Redesigning a nanobody against thioredoxin

The target was thioredoxin, a small protein that reduces disulfide bonds in other proteins. All the structures and binding outcomes described here came from computation, and none was measured.

Target sequence: MSSDKIVHLTDSSFDTDVLNAERPTLVDFWAEWCGPCKMIAPILDEIAEEYQDKLIITKLNIDENPGTAPKYGIRGIPTLLLFKNGEVAATKVGALSKGQLKEFLDANLS

Starting nanobody: QVQLAESGGGLVQPGGSLRLSCSASGGTDGIDIEGWYRQAPGKQRELVASINIRDGGRTNYADSVKGRFTISRDNVEKRVYLEMNNLKPEDTAVYYCNAEREGAMYWGQGTQVTVSS

Predicted complex (target, then binder):
């Protein structure tokens, strides 16, 4: 069961929920056929609870929403894009441990 | 990051054959699995065939293509092939070469296969 703190994006909601967001926003690009994506899903649920005061966690299913990933040149998943003030501030490709994800976030949120 | 390039797609009559090819570059060390996925209009991408490089080349096929499609890999040239025989209209899709490396799945731009009478 995913955390109710995770925002599920569509191609049409991306501008409002990510580009116009007032807080740093992490976008997880994923798909149902992607095993590594499923491995990090529970880690993202935990991080959404722990970092709720620091950033917004979002997810975009690339099969259901095919229009956004190409705009950011995404040819591999899972991909995490961290947005600040409507611009990509950091990128991480591939499944990672909770510790690795926290290290990535802490380095880019301070 | 891994870069993948598909070729060999085209228009073919039912019962026909095609051979798809995929080349990999840009950090190919550490690739665990290579394969082919396909996506028909309005559908989610689905696995067609895979080959597990770390597991002695073990292959896996979708039930809908077993006996008609064969995946193979040239380990020296880093090329993956999909031999498609007895093609059917339901095989019509964009075919994507996929690679799994270091906890990520990558794909190329895809190649269109159209099976039409």
């Amino acid at each position: 069961m995913s955390s109710d703190k995770i925002v599920h994006l569509t191609d049409s909601s991306f501008d409002t929920d990510v580009l116009n967001a007032e807080r740093p926003t992490l976008v997880d690009f994923w798909a149902e056929w992607c095993g590594p994506c499923k491995m990090i899903a529970p880690i993202l649920d935990e991080i959404a609870e722990e970092y709720q005061d620091k950033l917004i966690i979002t997810k975009l299913n690339i099969d259901e929403n095919p229009g956004t990933a190409p705009k950011y040149g995404i040819r591999g998943i899972p991909t995490l894009l961290l947005f600040k003030n409507g611009e990509v501030a950091a990128t991480k490709v591939g499944a990672l441990s909770k510790g690795q994800l926290k290290e990535f976030l802490d380095a880019n949120l301070s | 990051q891994v870069q993948l390039a598909e070729s060999g797609g085209g228009l073919v009559q039912p019962g026909g054959s095609l051979r798809l090819s995929c080349s990999a570059s840009g950090g190919t060390d550490g690739i665990d699995i290579e394969g082919w996925y396909r996506q028909a209009p309005g559908k989610q991408r689905e696995l067609v065939a895979s080959i597990n490089i770390r597991d002695g080349g073990r292959t896996n096929y979708a039930d809908s293509v077993k006996g008609r499609f064969t995946i193979s890999r040239d380990n020296v040239e880093k090329r993956v092939y999909l031999e498609m025989n007895n093609l059917k209209p339901e095989d019509t899709a964009v075919y994507y070469c996929n690679a799994e490396r270091e906890g990520a799945m990558y794909w190329g731009q895809g190649t269109q296969v159209t099976v039409s009478s």

Residues are numbered sequentially along each chain, without an antibody numbering scheme.

The starting design laid the end of its third binding loop, CDR3, along the target. Nanobody residues Gly103, Met105 and the nearby framework residue Trp107 made backbone-to-backbone hydrogen bonds with target Ala95, Ile77 and Arg75, respectively. Met105 rested against target Trp33, Cys34 and Pro36, while Tyr106 covered target Gly76 and Val93.

The framework took a sizeable part too. Its Tyr37, Arg45 and Trp107 gathered around target Trp33, and Arg45 made a backbone hydrogen bond to target Asp63. Nanobody Gln44 also lay against that aspartate, and Gln109 against target Arg75.

Each trial applied several replacements to the best design so far, called the template, and was compared with it. Replaced residues always belong to the nanobody.

1. Ile31 to Val, Ile33 to Lys, Arg54 to Lys and Gly103 to Leu left computed binding about where it was. The first three positions had no lasting contact with the target before or after. Leu103 kept the backbone bond to target Ala95 and added packing against that residue and target Met39, but the extra contact brought no net gain in this combination. The starting design remained the template.

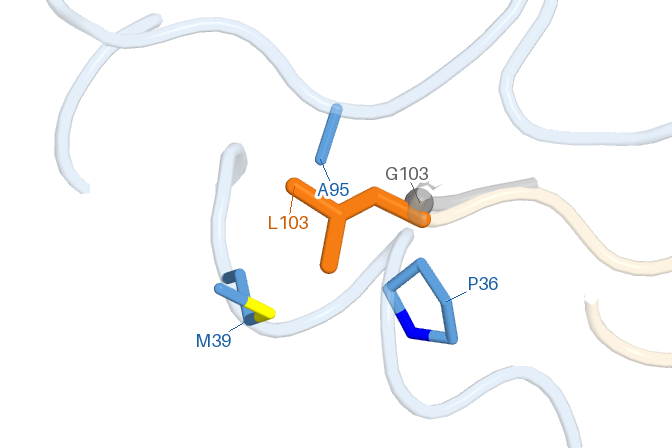
Gly103 to Leu near target Pro36, Met39 and Ala95, with the old side chain in gray, the new one in orange and target residues in blue. Dashes in these pictures mark polar contacts in a single prediction; the text follows the consensus of the predictions, so the two can differ.

2. Asn52 to Asp, Asp55 to Asn and Met105 to His were predicted to stabilize the complex. Only position 105 touched the target, and histidine preserved methionine's contacts with target Trp33, Cys34 and Pro36 and its backbone bond to Ile77. A compact, flat ring may fit beside tryptophan and proline better than a flexible chain, although the other two replacements could have contributed. All three entered the template.

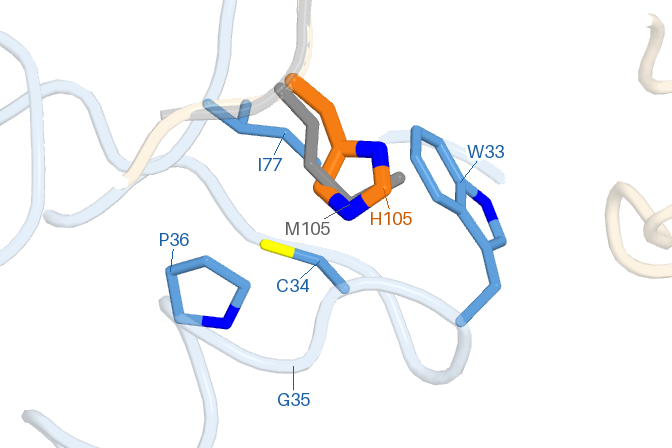
Met105 to His beside target Trp33, Cys34, Gly35, Pro36 and Ile77.

3. With Ala104 to Phe, His105 to Asn and Tyr106 to Trp, computed binding went down. Where alanine had only grazed the surface, Phe104 pressed against target Gly76, Ile77, Val93 and Gly94. Its neighbours gave up contacts, however: Asn105 lost target Cys34 and Pro36, and Trp106 left target Val93 and merely brushed Arg75 and Gly76. Those losses may have outweighed the new packing, and the template was kept.

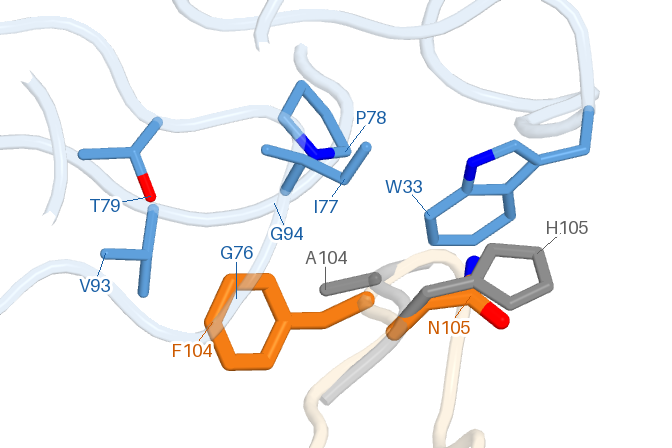
His105 to Asn and Ala104 to Phe, with target residues including Trp33, Gly76, Ile77 and Val93.

4. Gly103 to Leu, Ala104 to Phe and His105 to Trp were predicted to destabilize the complex greatly. All three larger side chains found target surface, and the loop's backbone bonds survived. The losses appeared in the framework, where Gln44 lost a hydrogen bond to target Glu64 and Arg45 lost both its packing against target Trp33 and its bond to Asp63. A bulkier loop may have levered the framework away.

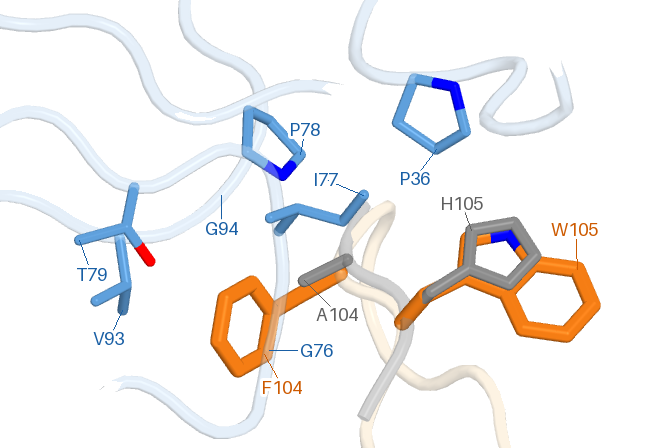
His105 to Trp and Ala104 to Phe near target Pro36, Gly76, Ile77, Pro78 and Val93.

5. After Asp32 to Thr, Glu102 to Asn and Gly103 to Leu, computed binding fell sharply. Position 32 stayed off the interface, and position 102 remained at its fringe. Leu103 met target Ala95 without reaching Met39, and nanobody Gln44 lost its bond to target Glu64. Removing two negative charges may have mattered, but these modest contact changes do not readily explain so large a drop.

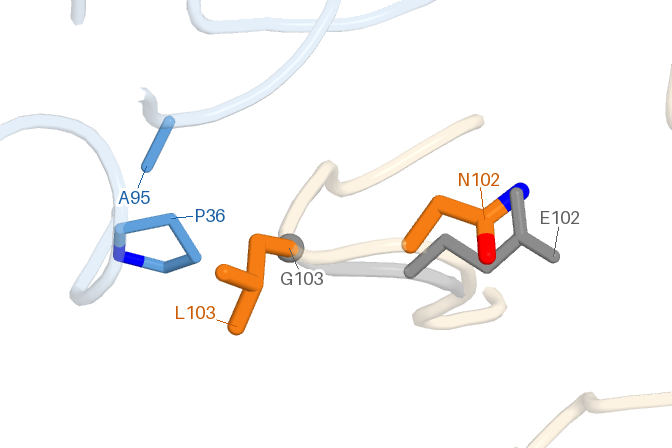
Gly103 to Leu and Glu102 to Asn beside target Pro36 and Ala95.

6. Glu102 to Leu, Ala104 to Ile, His105 to Pro and Tyr106 to Arg sent computed binding far down. The nanobody could not be placed reliably, so its new contacts are unknown. Proline lacks a backbone amide hydrogen and restricts the chain's shape, making it a plausible threat to the bond between position 105 and target Ile77.

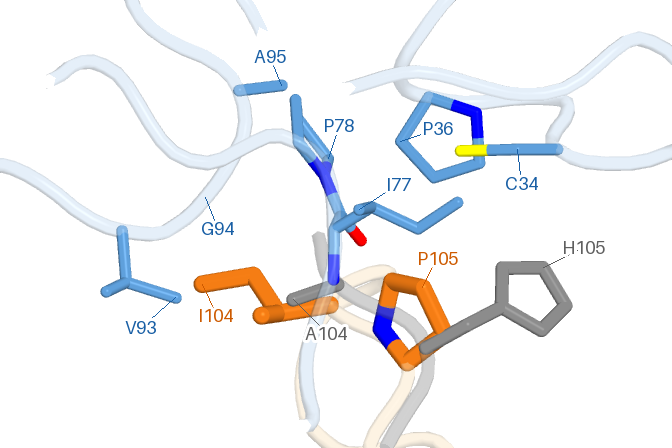
His105 to Pro and Ala104 to Ile, laid onto the template's pose near target Cys34, Pro36, Ile77 and Val93.

7. Ile33 to Lys, Glu34 to Met, Arg58 to Lys and Arg101 to Lys raised computed binding. None of these nanobody positions held a steady contact with the target in either form, so the interface offers no direct explanation. A shift in charge or in the support behind CDR3 is possible. All four replacements were carried forward.

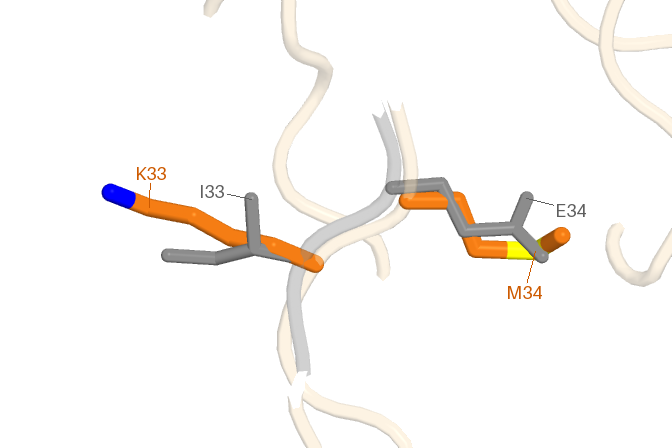
Ile33 to Lys and Glu34 to Met on the nanobody, with no target residue near enough to be drawn.

8. The combination of Lys33 to Glu, Gly103 to Leu and His105 to Phe was predicted to be strongly destabilizing. Leu103 packed against target Met39 and Ala95, as in trial 1. Phe105 kept the backbone bond and touched target Trp33, but lost Cys34 and Pro36, suggesting that it fitted this spot less well than histidine. The charge reversal at nanobody position 33, away from the interface, may also have had a cost.

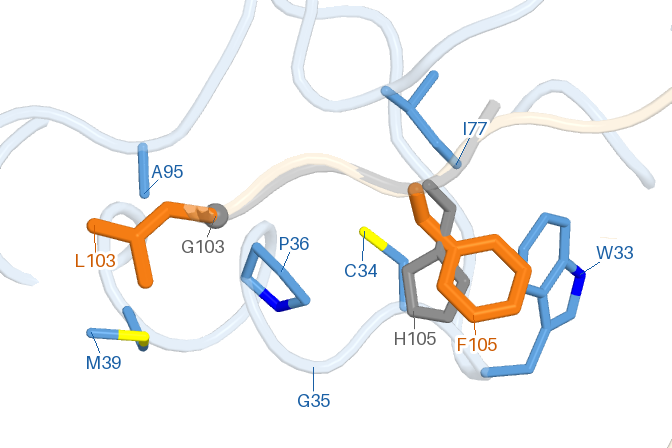
His105 to Phe and Gly103 to Leu among target Trp33, Cys34, Pro36, Met39, Ile77 and Ala95.

9. Gly103 to Asp, Ala104 to Lys and Tyr106 to Ile brought a large fall in computed binding. No dependable arrangement of the complex emerged. In the template, positions 103 and 104 faced largely nonpolar target residues, including Pro36, Ile77, Val93 and Ala95. Charged groups there would probably shed water without finding a compensating partner.

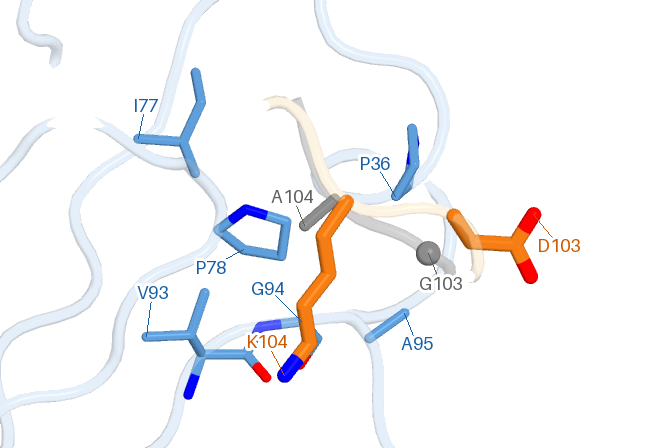
Gly103 to Asp and Ala104 to Lys, superimposed on the template's pose by target Pro36, Ile77, Val93 and Ala95.

10. Asn98 to Tyr, Ala104 to Leu and His105 to Pro were predicted to destabilize the complex severely, and the binding geometry became uncertain. Asn98 had only skimmed target Trp33, whereas His105 had supplied both packing and a backbone bond. Proline was again a suspect, though here, as in trial 6, it arrived with a larger residue at 104.

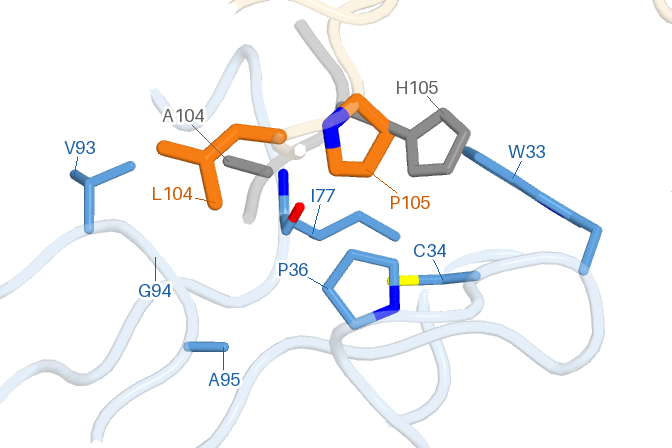
His105 to Pro and Ala104 to Leu near target Trp33, Cys34, Pro36, Ile77 and Val93.

11. With Arg54 to Lys, Gly103 to Leu and Tyr106 to Phe, computed binding went up. Lys54 stayed clear of the target. Leu103 added nonpolar packing against target Met39 and Ala95 while keeping the backbone bond, and Phe106 covered target Gly76 and Val93 as tyrosine had. That patch may prefer a ring without a hydroxyl. The first two replacements had also appeared in the neutral trial 1, but the background differed, so Phe106 cannot take sole credit. All three joined the template.

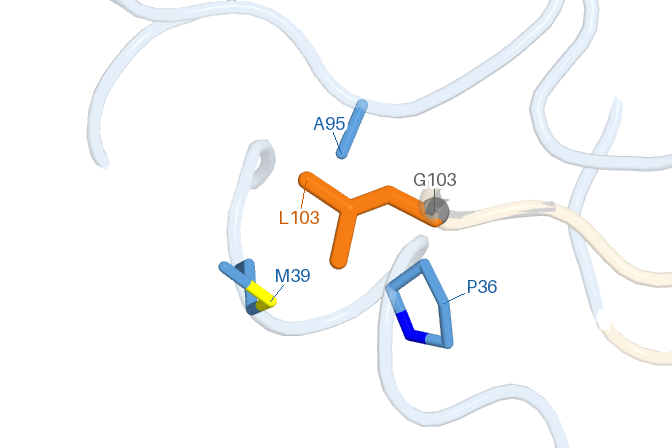
Gly103 to Leu alongside target Pro36, Met39 and Ala95.

12. Asn98 to Ser, Leu103 to Pro and Ala104 to Leu lowered computed binding steeply, leaving no trustworthy pose to inspect. Leu103 had provided packing on target Met39 and a backbone bond to Ala95. Proline could have compromised both, while leucine at 104 may have crowded the adjoining surface.

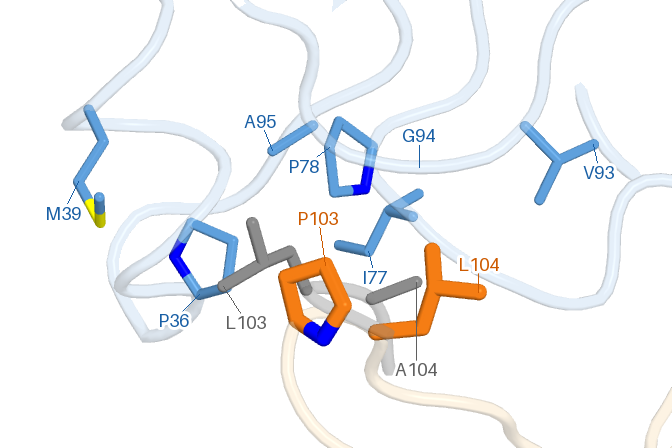
Leu103 to Pro and Ala104 to Leu by target Pro36, Met39, Ile77, Val93 and Ala95.

13. For Asn98 to Asp, Leu103 to Arg, Ala104 to Asp and Phe106 to Val, the prediction was a far less stable complex. The nanobody's position was unresolved. Judging from the old contacts, this resembled trial 9: charges were introduced opposite nonpolar surface, and the ring over target Gly76 and Val93 was removed.

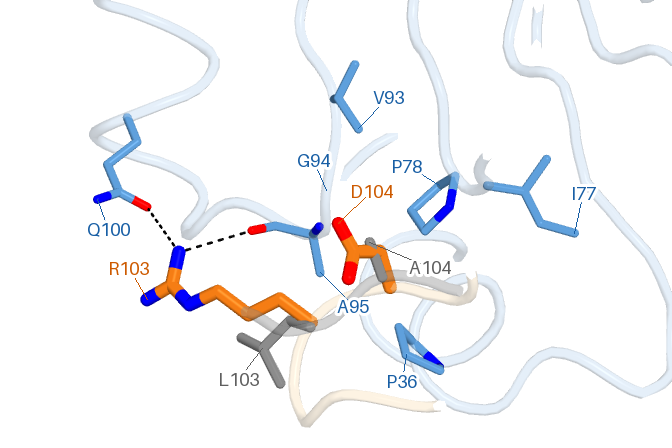
Leu103 to Arg and Ala104 to Asp near target Pro36, Ile77, Val93, Ala95 and Gln100.

14. Leu103 to Ile, Ala104 to Leu and Phe106 to Lys also drove computed binding far down, with no reliable placement. Isoleucine branches closer to the backbone than leucine, which could have hindered the approach to target Ala95. Added bulk at 104 and a charge in place of the ring at 106 were equally plausible causes.

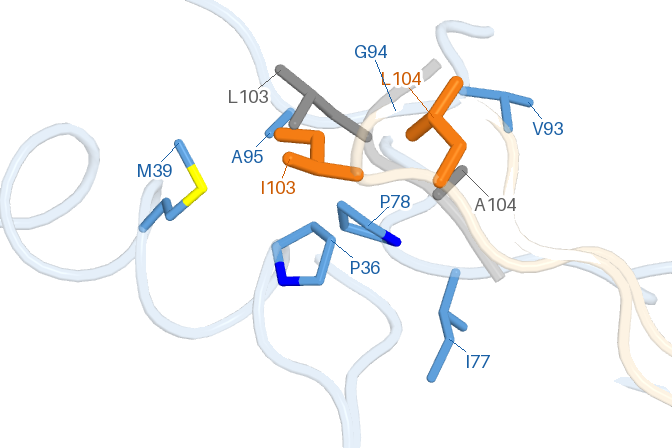
Leu103 to Ile and Ala104 to Leu, overlaid on the template's pose beside target Pro36, Met39, Ile77, Val93 and Ala95.

15. Met34 to Glu, Glu102 to Asn, His105 to Met and Phe106 to Tyr were predicted to destabilize the complex. The contacts did not show why: Met105 and Tyr106 touched the same target residues as their predecessors, Asn102 still grazed target Gly94, and nanobody position 34 remained out of contact. Three of these replacements restored starting residues, so the decline was consistent with the earlier gains without revealing which mattered most.

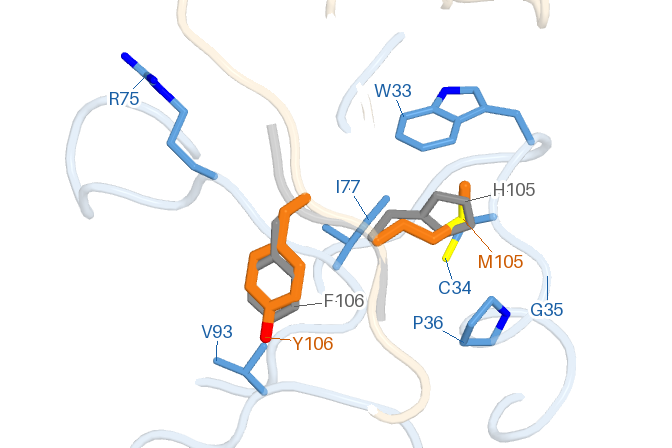
His105 to Met and Phe106 to Tyr with target Trp33, Cys34, Pro36, Arg75, Ile77 and Val93.

16. Following Glu102 to Ser, Leu103 to Ile and Phe106 to Glu, computed binding dropped a long way. The modelled pose was too uncertain to assign contacts. Glutamate seems a poor substitute for a ring lying on target Gly76 and Val93, although Ile103, shared with trial 14, could also have been responsible.

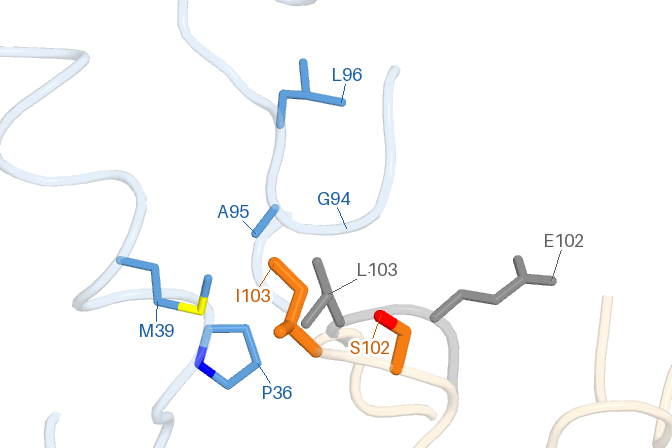
Leu103 to Ile and Glu102 to Ser, placed on the template's pose near target Pro36, Met39, Gly94, Ala95 and Leu96.

17. Asn98 to Trp, Glu102 to Gln, His105 to Phe and Phe106 to Lys produced a large predicted destabilization. Positions 98 and 102 lost their light contacts, Phe105 lost target Pro36, and Lys106 lost target Val93. In the framework, Arg45 gave up its bond to target Asp63, and Trp107 came off target Trp33. As in trial 4, changes in the loop appeared to unsettle the wider interface.

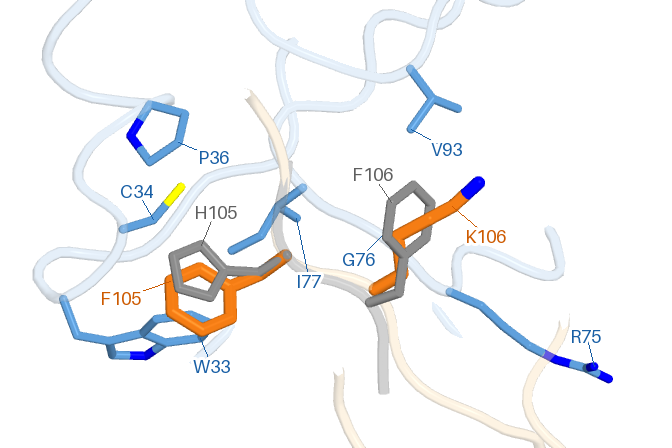
His105 to Phe and Phe106 to Lys among target Trp33, Cys34, Pro36, Gly76 and Val93.

18. Leu103 to Val, Ala104 to Pro and Phe106 to Ser reduced computed binding greatly and gave no convincing pose. The shorter side chains would probably struggle to reach target Met39 and Val93, and proline may have distorted the chain between two of its backbone bonds to the target. The template was unchanged.

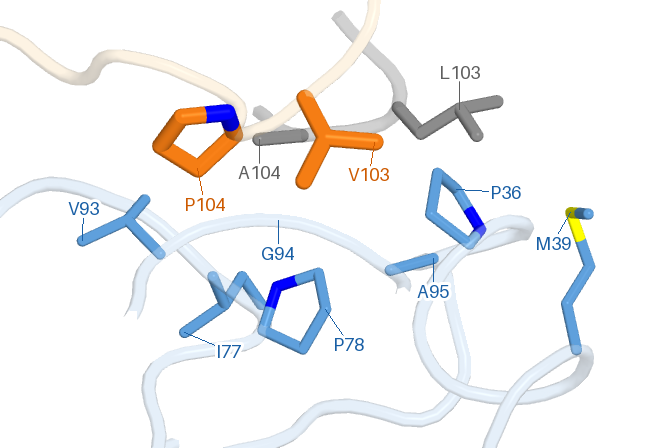
Leu103 to Val and Ala104 to Pro, laid over the template's pose near target Pro36, Met39, Ile77, Val93 and Ala95.

The best design overall came from trial 11, and its computed binding was far above that of the start.

Final nanobody: QVQLAESGGGLVQPGGSLRLSCSASGGTDGIDKMGWYRQAPGKQRELVASIDIKNGGKTNYADSVKGRFTISRDNVEKRVYLEMNNLKPEDTAVYYCNAEKELAHFWGQGTQVTVSS

It carried Gly103 to Leu, Met105 to His and Tyr106 to Phe at the interface. Away from the target, it carried Ile33 to Lys, Glu34 to Met, Asn52 to Asp, Arg54 to Lys, Asp55 to Asn, Arg58 to Lys and Arg101 to Lys. Its interface was predicted with confidence and retained the original backbone bonds. Nanobody Gln44 now also lay against target Glu32, while Gln109 was no longer among the main contacts.

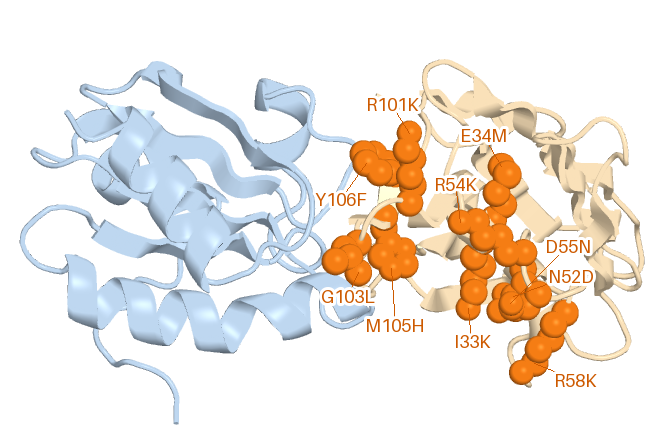
The whole final complex, with the target in pale blue, the nanobody in pale orange and side chains that differ from the start as orange spheres.

For this face of thioredoxin, the predictions favor a binder whose backbone at 103, 105 and 107 pairs with target Ala95, Ile77 and Arg75, while framework Tyr37, Arg45 and Trp107 surround target Trp33. Those framework residues were never replaced, so their role is inferred from contacts. The favored loop has leucine at 103 reaching target Met39, a small alanine at 104, a compact histidine ring at 105 against target Trp33, Cys34 and Pro36, and phenylalanine at 106 over target Gly76 and Val93. Leu103 appeared in both gains and losses, so its value may depend on the rest of the design.

The predictions disfavor proline at 103 through 105, charges at 103, 104 or 106, larger rings at 105 and loss of the ring at 106. Every variant that replaced Ala104 also fared worse. Because replacements always came in groups, these are patterns rather than isolated effects. Together they favor adding nonpolar contact only where the backbone pairing and the framework's hold on the target can survive it.